Student: The target is the ATP-dependent dethiobiotin synthetase BioD from Gammaproteobacteria: MNHAWTPTGLFVTATDTGTGKTTLASQLAAALHARGSCVRVRKPVESGCAHDEDGNLLPADALALQRAAGERESLEAVAPYRLSAALSPARAAALEGISLTLDKLERACLVGGRQGDFLLVEGAGGFYSPLASDGLNADLASRLRLPLLILAPDRLGVIGHVLLTLEAAARRGLDVAGVVLNRLPDPERPAQLDNATELSALTPDTPLYSVADTDGMAPLAAALAEHLIR

The starting design is an 86-residue minibinder: MLREEFILERSGVEYSAVVLRFKNEKGNWVLELRVFPTDDPENSVFFTVYESKRFQWDTVHFSLSFLREYFGPSLDEEEFLRRVGR

A model of the two together, with the target as the first chain:
Amino acid sequence: MNHAWTPTGLFVTATDTGTGKTTLASQLAAALHARGSCVRVRKPVESGCAHDEDGNLLPADALALQRAAGERESLEAVAPYRLSAALSPARAAALEGISLTLDKLERACLVGGRQGDFLLVEGAGGFYSPLASDGLNADLASRLRLPLLILAPDRLGVIGHVLLTLEAAARRGLDVAGVVLNRLPDPERPAQLDNATELSALTPDTPLYSVADTDGMAPLAAALAEHLIR
Amino acid sequence: MLREEFILERSGVEYSAVVLRFKNEKGNWVLELRVFPTDDPENSVFFTVYESKRFQWDTVHFSLSFLREYFGPSLDEEEFLRRVGR
Repeated sequence: MNHAWTPTGLFVTATDTGTGKTTLASQLAAALHARGSCVRVRKPVESGCAHDEDGNLLPADALALQRAAGERESLEAVAPYRLSAALSPARAAALEGISLTLDKLERACLVGGRQGDFLLVEGAGGFYSPLASDGLNADLASRLRLPLLILAPDRLGVIGHVLLTLEAAARRGLDVAGVVLNRLPDPERPAQLDNATELSALTPDTPLYSVADTDGMAPLAAALAEHLIR
Repeated sequence: MLREEFILERSGVEYSAVVLRFKNEKGNWVLELRVFPTDDPENSVFFTVYESKRFQWDTVHFSLSFLREYFGPSLDEEEFLRRVGR
């Protein structure tokens, strides 16, 4: 097969790090796999990997994705670039002397893919976070031509971050499959905060999901998976 | 406007799941699902809203899929489709 695969899939990104990307992406992969989809999960570069007892890098996000997709592909297929430093992949690669380019990451995402497969790519950090020596997460998503699923923390100040991210996606001609407001622990949350209502009024054409219960991610993923295969 | 409320249970807690479906002033279909503990309605555990120029059975099935997974056997799926799918 030459490189004619134009993938159907999603690029899971965020407004920032620590928003629940891996949780939602893993649950979505599991839901798609359970429904008979040939889902190919990718975390093509993962930084901040811990070491196991033998000194091997443990890419926690990639391992979670691999497991959720039924362990059909090797870890090397899921995450060929594994970096130790807990920094952006671009910075971590530079410090570790590893050549990391968008071309390499794009090829890593597409390896083994066939027409009809569903490509699920998890980014690193936020949409405009540096990913490779020559580009951002946004640039990889553009090269893959994948619609975005955007995670955002449901806390004070998030609306502006979501709007900026949506504008960046629109500037690049990328479709947005949805925005997921994820309520993470927030002891200082104002009692009257309602980002979901405010955001839905500001961007009515963008599908919006708000989850305040960690047990709600799997049901959300199941509903998304069923919607995607219709 | 369709408004259906379901009283459901999960792990010993009673929840309300409220589905709204209506055509707004722009002529677009809106579907809203809100799930909250019945005794704490200001603390939604799940909320979604979607606006589209055309009605999509997909939005009814999306709500069903979420509620099925979150509540399991507490949900009567046949009743849900009968009340919401009109």

Where do they meet?

Tutor: Binder strand 4 pairs with the target backbone at L208, S210 and A212. Binder helix 1 lies against the target helix carrying P219, L220, A223 and L224, a nonpolar patch flanked by acidic D213, D215 and E226. All structures and binding effects here come from predicted complexes, not measurements.

Student: With the start as the current lead, what does the binder mutation F46→S do?

Tutor: Computed binding goes down sharply. On strand 4, F46 rests against target V211 and L220. Small, polar serine probably leaves them uncovered, and no reliable complex is predicted.

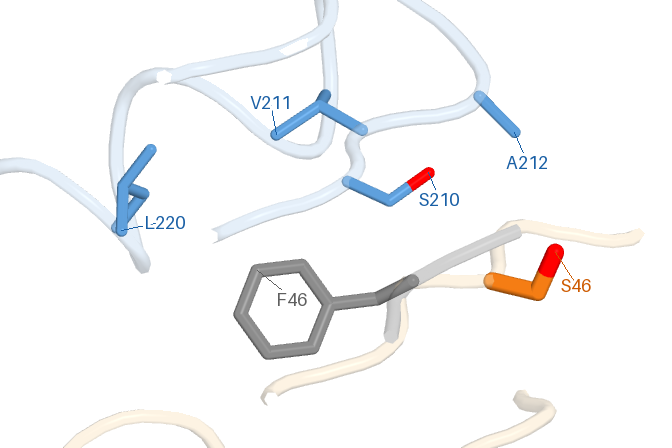
F46→S near target S210, V211, A212 and L220, with the old side chain gray, the new one orange and target residues blue. Only one of the repeated predictions is pictured each time, with dashes for its possible hydrogen bonds; the text goes by what most predictions agree on, which may be fewer bonds.

Student: What about E69→M in helix 1?

Tutor: That design underperforms in silico. Methionine touches target P219 and A222 just as glutamate does, so the contacts don't explain the drop.

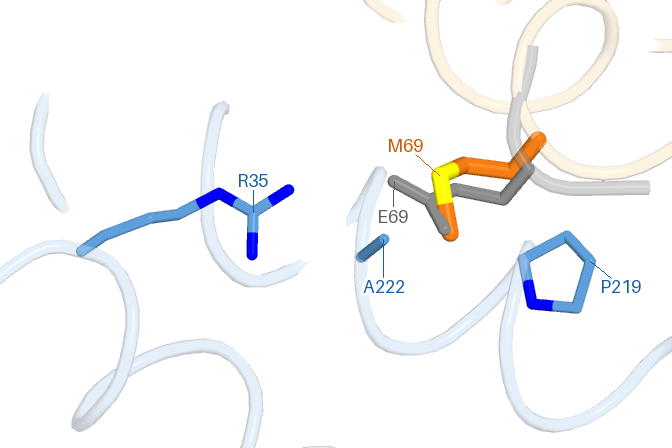
E69→M beside target R35, P219 and A222.

Student: And F62→L, on the same helix?

Tutor: It is expected to reduce affinity. F62 sits against target Y209, A223 and L224; leucine keeps the first two but trades L224 for H227. Elsewhere, new contacts form with target T197, P204 and L208, while binder Y70 loses its packing against target D213. Leucine may fill the space less well than a flat ring.

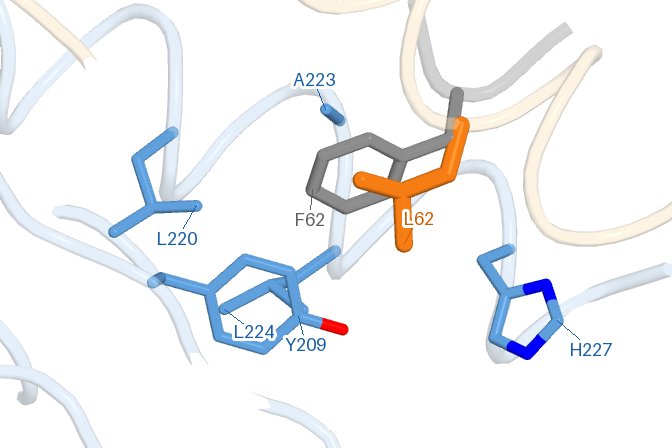
F62→L among target Y209, A223, L224 and H227.

Student: How does Y70→N fare?

Tutor: It underperforms badly in silico. Y70, on helix 1, hydrogen-bonds to target D213 and lies across D213, D215, G216 and P219. Asparagine can hydrogen-bond but is probably too short to span that surface, and the binder's placement becomes uncertain.

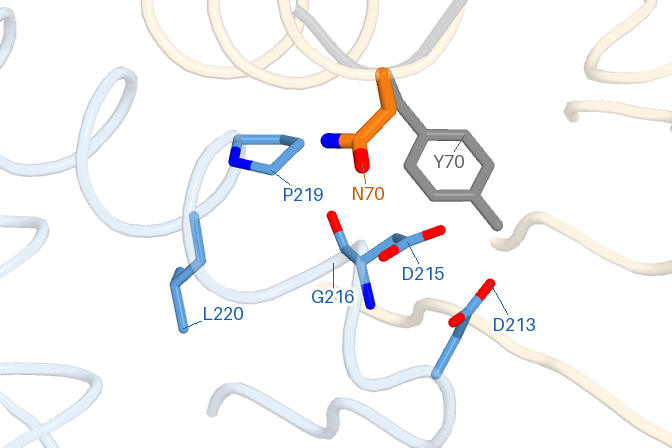
Y70→N laid onto the current lead's pose, near target D213, D215, G216 and P219.

Student: What happens with V45→L on strand 4?

Tutor: Computed binding goes down. Leucine keeps the backbone hydrogen bond to target A212 but loses valine's contact with D213. Binder Y70 also lets go of target D213 and G216, suggesting that the longer side chain disturbs this corner.

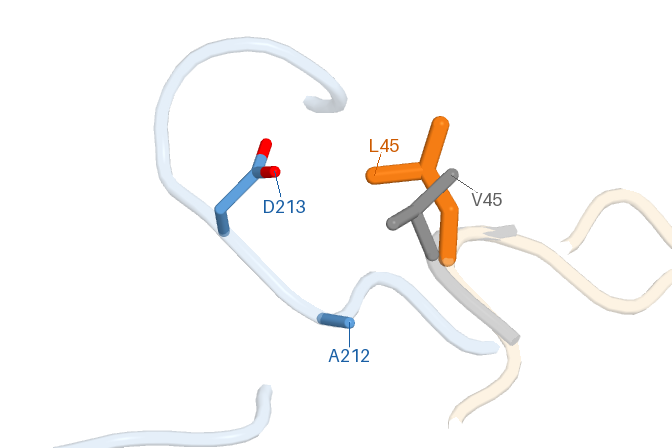
V45→L beside target A212 and D213.

Student: And Y70→R?

Tutor: It is expected to reduce affinity greatly. Arginine might seem suited to target D213 and D215, yet no dependable binding mode emerges. Positive charge apparently cannot replace tyrosine's ring packing and hydrogen bond.

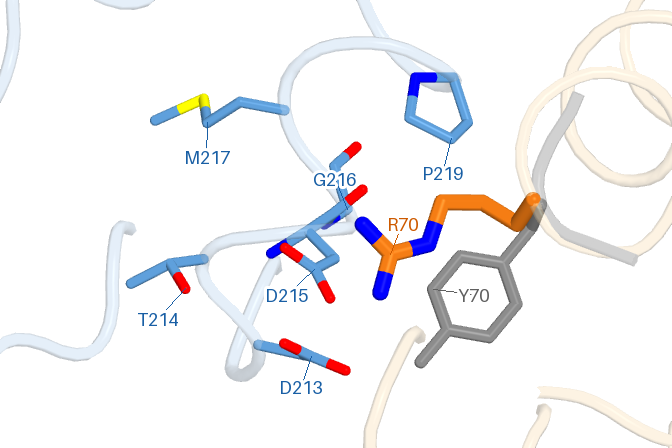
Y70→R laid onto the current lead's pose, near target D213, D215 and P219.

Student: What does R10→E do on strand 1?

Tutor: Computed binding falls steeply. R10 lies against target D215 and forms a salt bridge with it. Glutamate probably turns that attraction into repulsion, and the complex is no longer predicted with confidence.

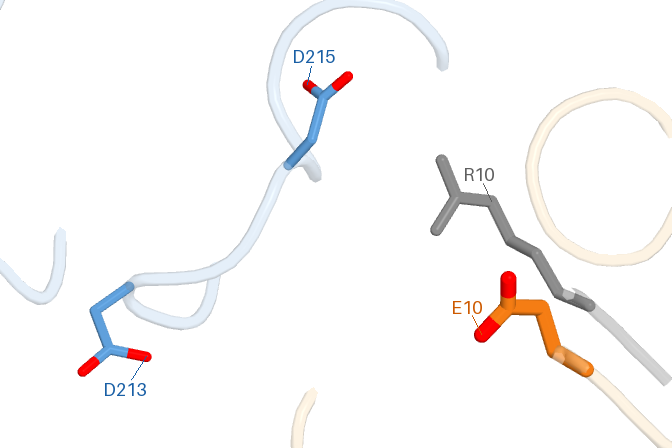
R10→E near target D213 and D215.

Student: How about Y70→K?

Tutor: This design underperforms by a wide margin in silico, with no trustworthy pose. Like asparagine and arginine, lysine lacks the ring that covers target G216 and P219, which may be their shared problem.

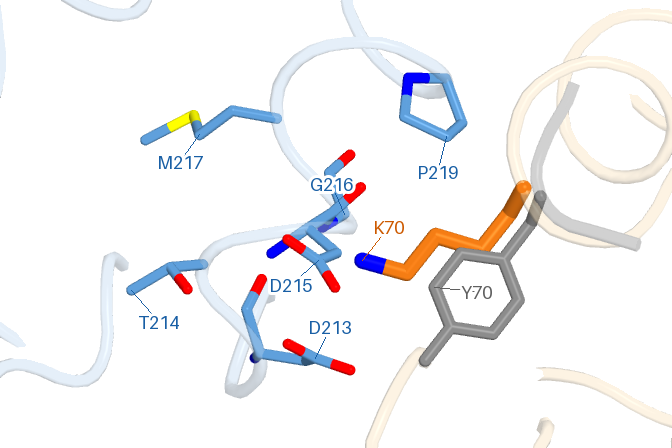
Y70→K laid onto the current lead's pose, near target D213, G216 and P219.

Student: What comes of F62→D?

Tutor: A large drop in computed binding. The contacts with target Y209, A223 and L224 give way to an uncertain pose, probably because burying a charge there is costly.

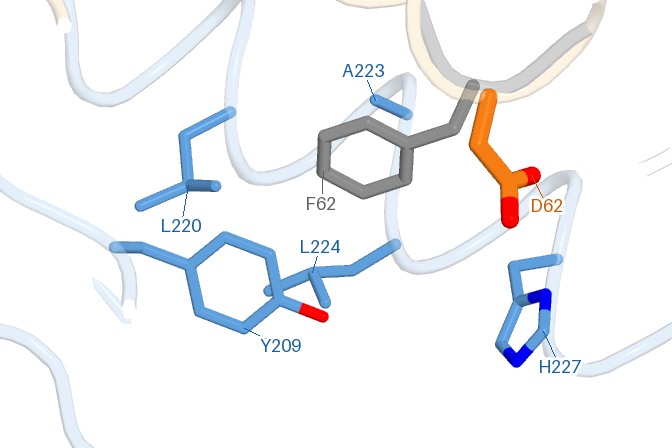
F62→D laid onto the current lead's pose, near target Y209, A223 and L224.

Student: And F62→G?

Tutor: It too is expected to reduce affinity severely, and the binder finds no convincing placement. Glycine offers no side chain to the patch that phenylalanine covers, and may also loosen the binder's helix.

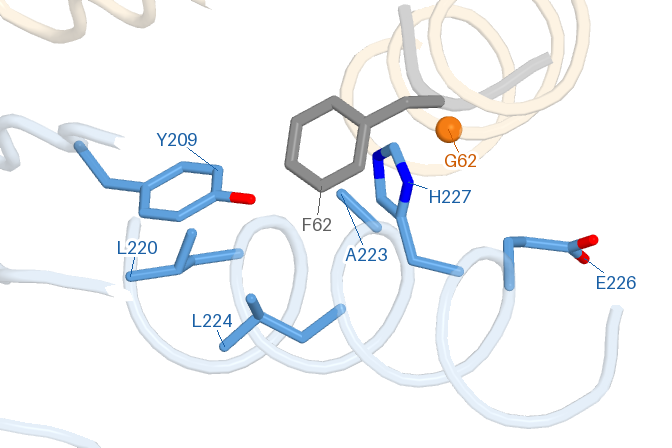
F62→G facing target Y209, A223 and L224.

Student: What about F62→W?

Tutor: It underperforms heavily in silico. Tryptophan keeps target Y209 and A223 but touches L220 instead of L224, and binder Y70 loses its packing on target D213. These modest shifts don't fully explain so large a loss, though the bigger ring may fit awkwardly.

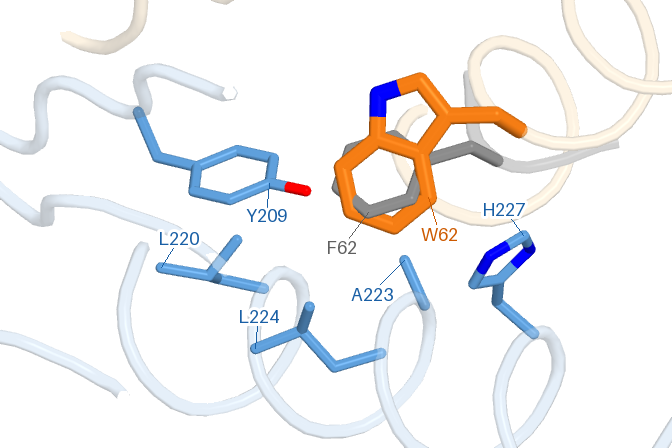
F62→W among target Y209, L220, A223 and L224.

Student: And F62→Y?

Tutor: Computed binding goes far down, leaving no reliable pose. Tyrosine adds only a hydroxyl to the ring facing target Y209, A223 and L224. Together, the mutations here suggest a pocket selective for both shape and nonpolar character.

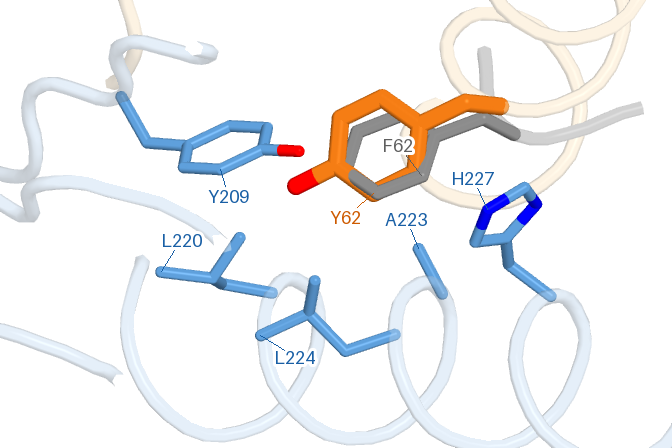
F62→Y near target Y209, A223 and L224.

Student: What does S65→A do in helix 1?

Tutor: It outperforms the start in silico and becomes the current lead. Serine touches target A223 and hydrogen-bonds to E226, whereas alanine packs against both. Alanine favors helices and is easier to bury, which may outweigh the lost bond.

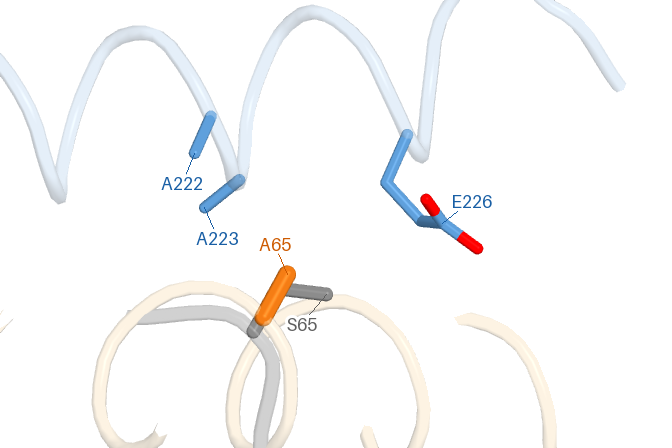
S65→A beside target A222, A223 and E226.

Student: With A65 in place, what about N43→E in a binder loop?

Tutor: Computed binding is essentially unchanged, so N43 stays. A hydrogen bond to target R183 becomes a salt bridge, and binder F47 gains packing against target S210. The new charge pair may only repay the cost of shedding water.

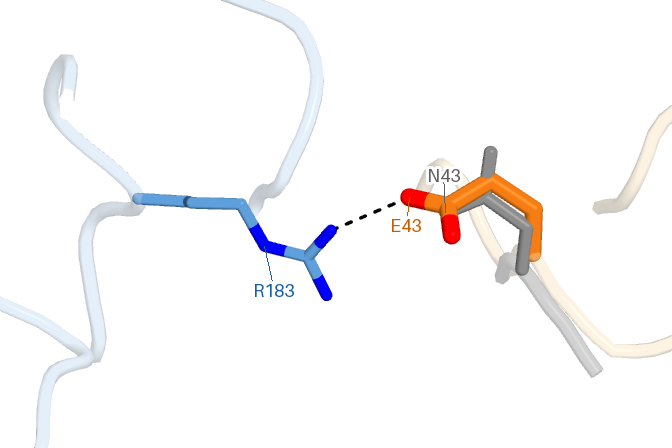
N43→E beside target R183.

Student: How does R10→H compare with the current lead?

Tutor: It is expected to reduce affinity, so R10 stays. In this lead, arginine forms salt bridges with both target D213 and D215. Histidine, shorter and mostly neutral, makes no consistent contact. Both mutations here suggest a need for positive charge.

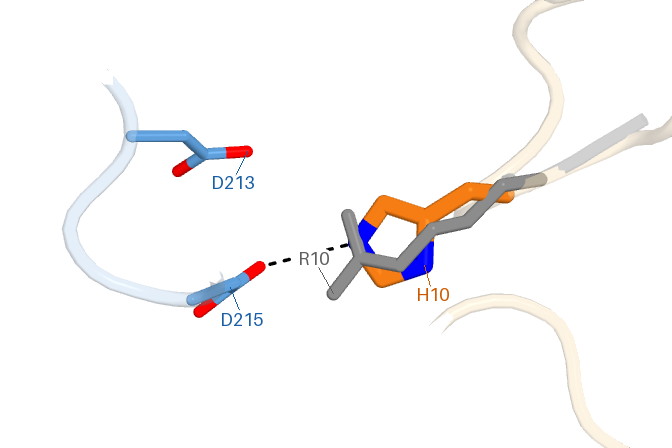
R10→H near target D213 and D215.

Student: What about T48→F on strand 4?

Tutor: Computed binding goes up greatly, and this design, which retains A65, becomes the current lead. Threonine hydrogen-bonds to the backbone of target L208 and touches Y209; phenylalanine keeps only the Y209 contact, perhaps covering that ring more fully.

Elsewhere, binder F46 gains contact with target Y209, binder V49 meets target S200, and binder R34 hydrogen-bonds to target T197. Binder K26 loses a salt bridge to target D205, and binder Y50 parts from target H227. The benefit may partly reflect this wider resettling.

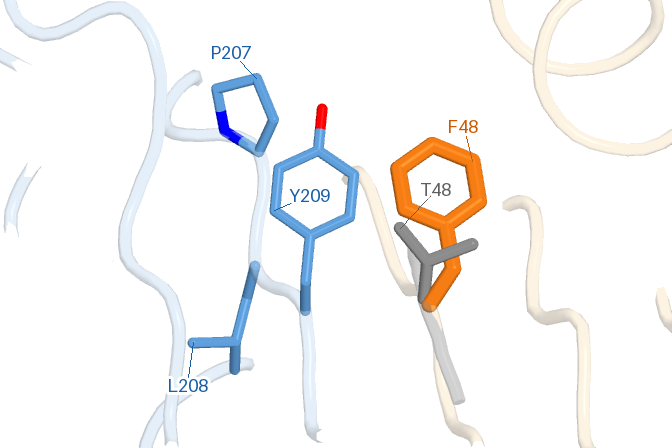
T48→F beside target P207, L208 and Y209.

Student: And S44→V, in the loop before that strand?

Tutor: It performs about level with the current lead in silico and is not kept. Serine only grazes target R183 and A212, and valine just brushes A212. Although binder F47 gains packing against target S210, position 44 seems too peripheral to matter much.

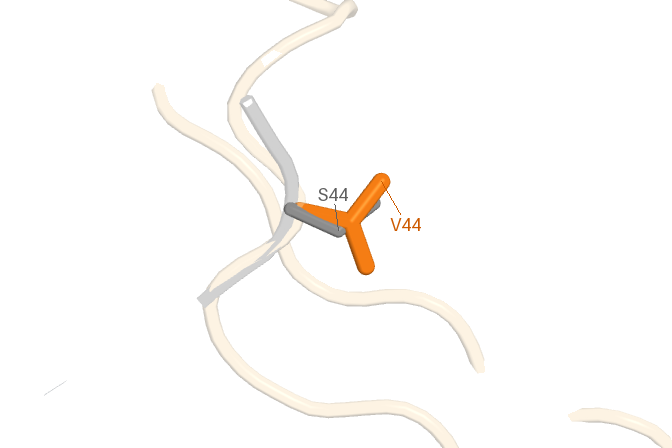
S44→V, with no target residue close enough to be drawn.

Student: Which design is best overall?

Tutor: The one carrying S65→A and T48→F, which far outperforms the start in silico and has a confidently predicted interface: MLREEFILERSGVEYSAVVLRFKNEKGNWVLELRVFPTDDPENSVFFFVYESKRFQWDTVHFSLAFLREYFGPSLDEEEFLRRVGR

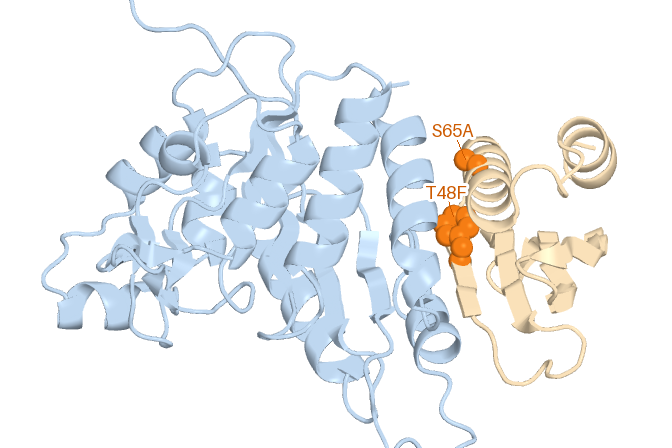
The final complex, with the target pale blue, the binder pale orange, and the side chains from S65→A and T48→F as orange spheres.

Student: So what does this target want from a binder?

Tutor: The predictions favor a strand paired with the target's through binder V45, F47 and V49, beside an aromatic core. Binder F46, F48, F62 and F66 cover the surface around target Y209 and L220, with a small nonpolar alanine at 65 against target A223. At the acidic edges, they favor binder Y70 and a positive R10 near target D213 and D215. Binder R68 pairs with target E226, though no mutation tests it.

They disfavor a small polar residue at binder position 46, leucine at 45, methionine at 69, and losing the charge at 10 or the ring at 70. Position 62 appears especially exacting: smaller, larger and more polar replacements all lower computed binding relative to phenylalanine.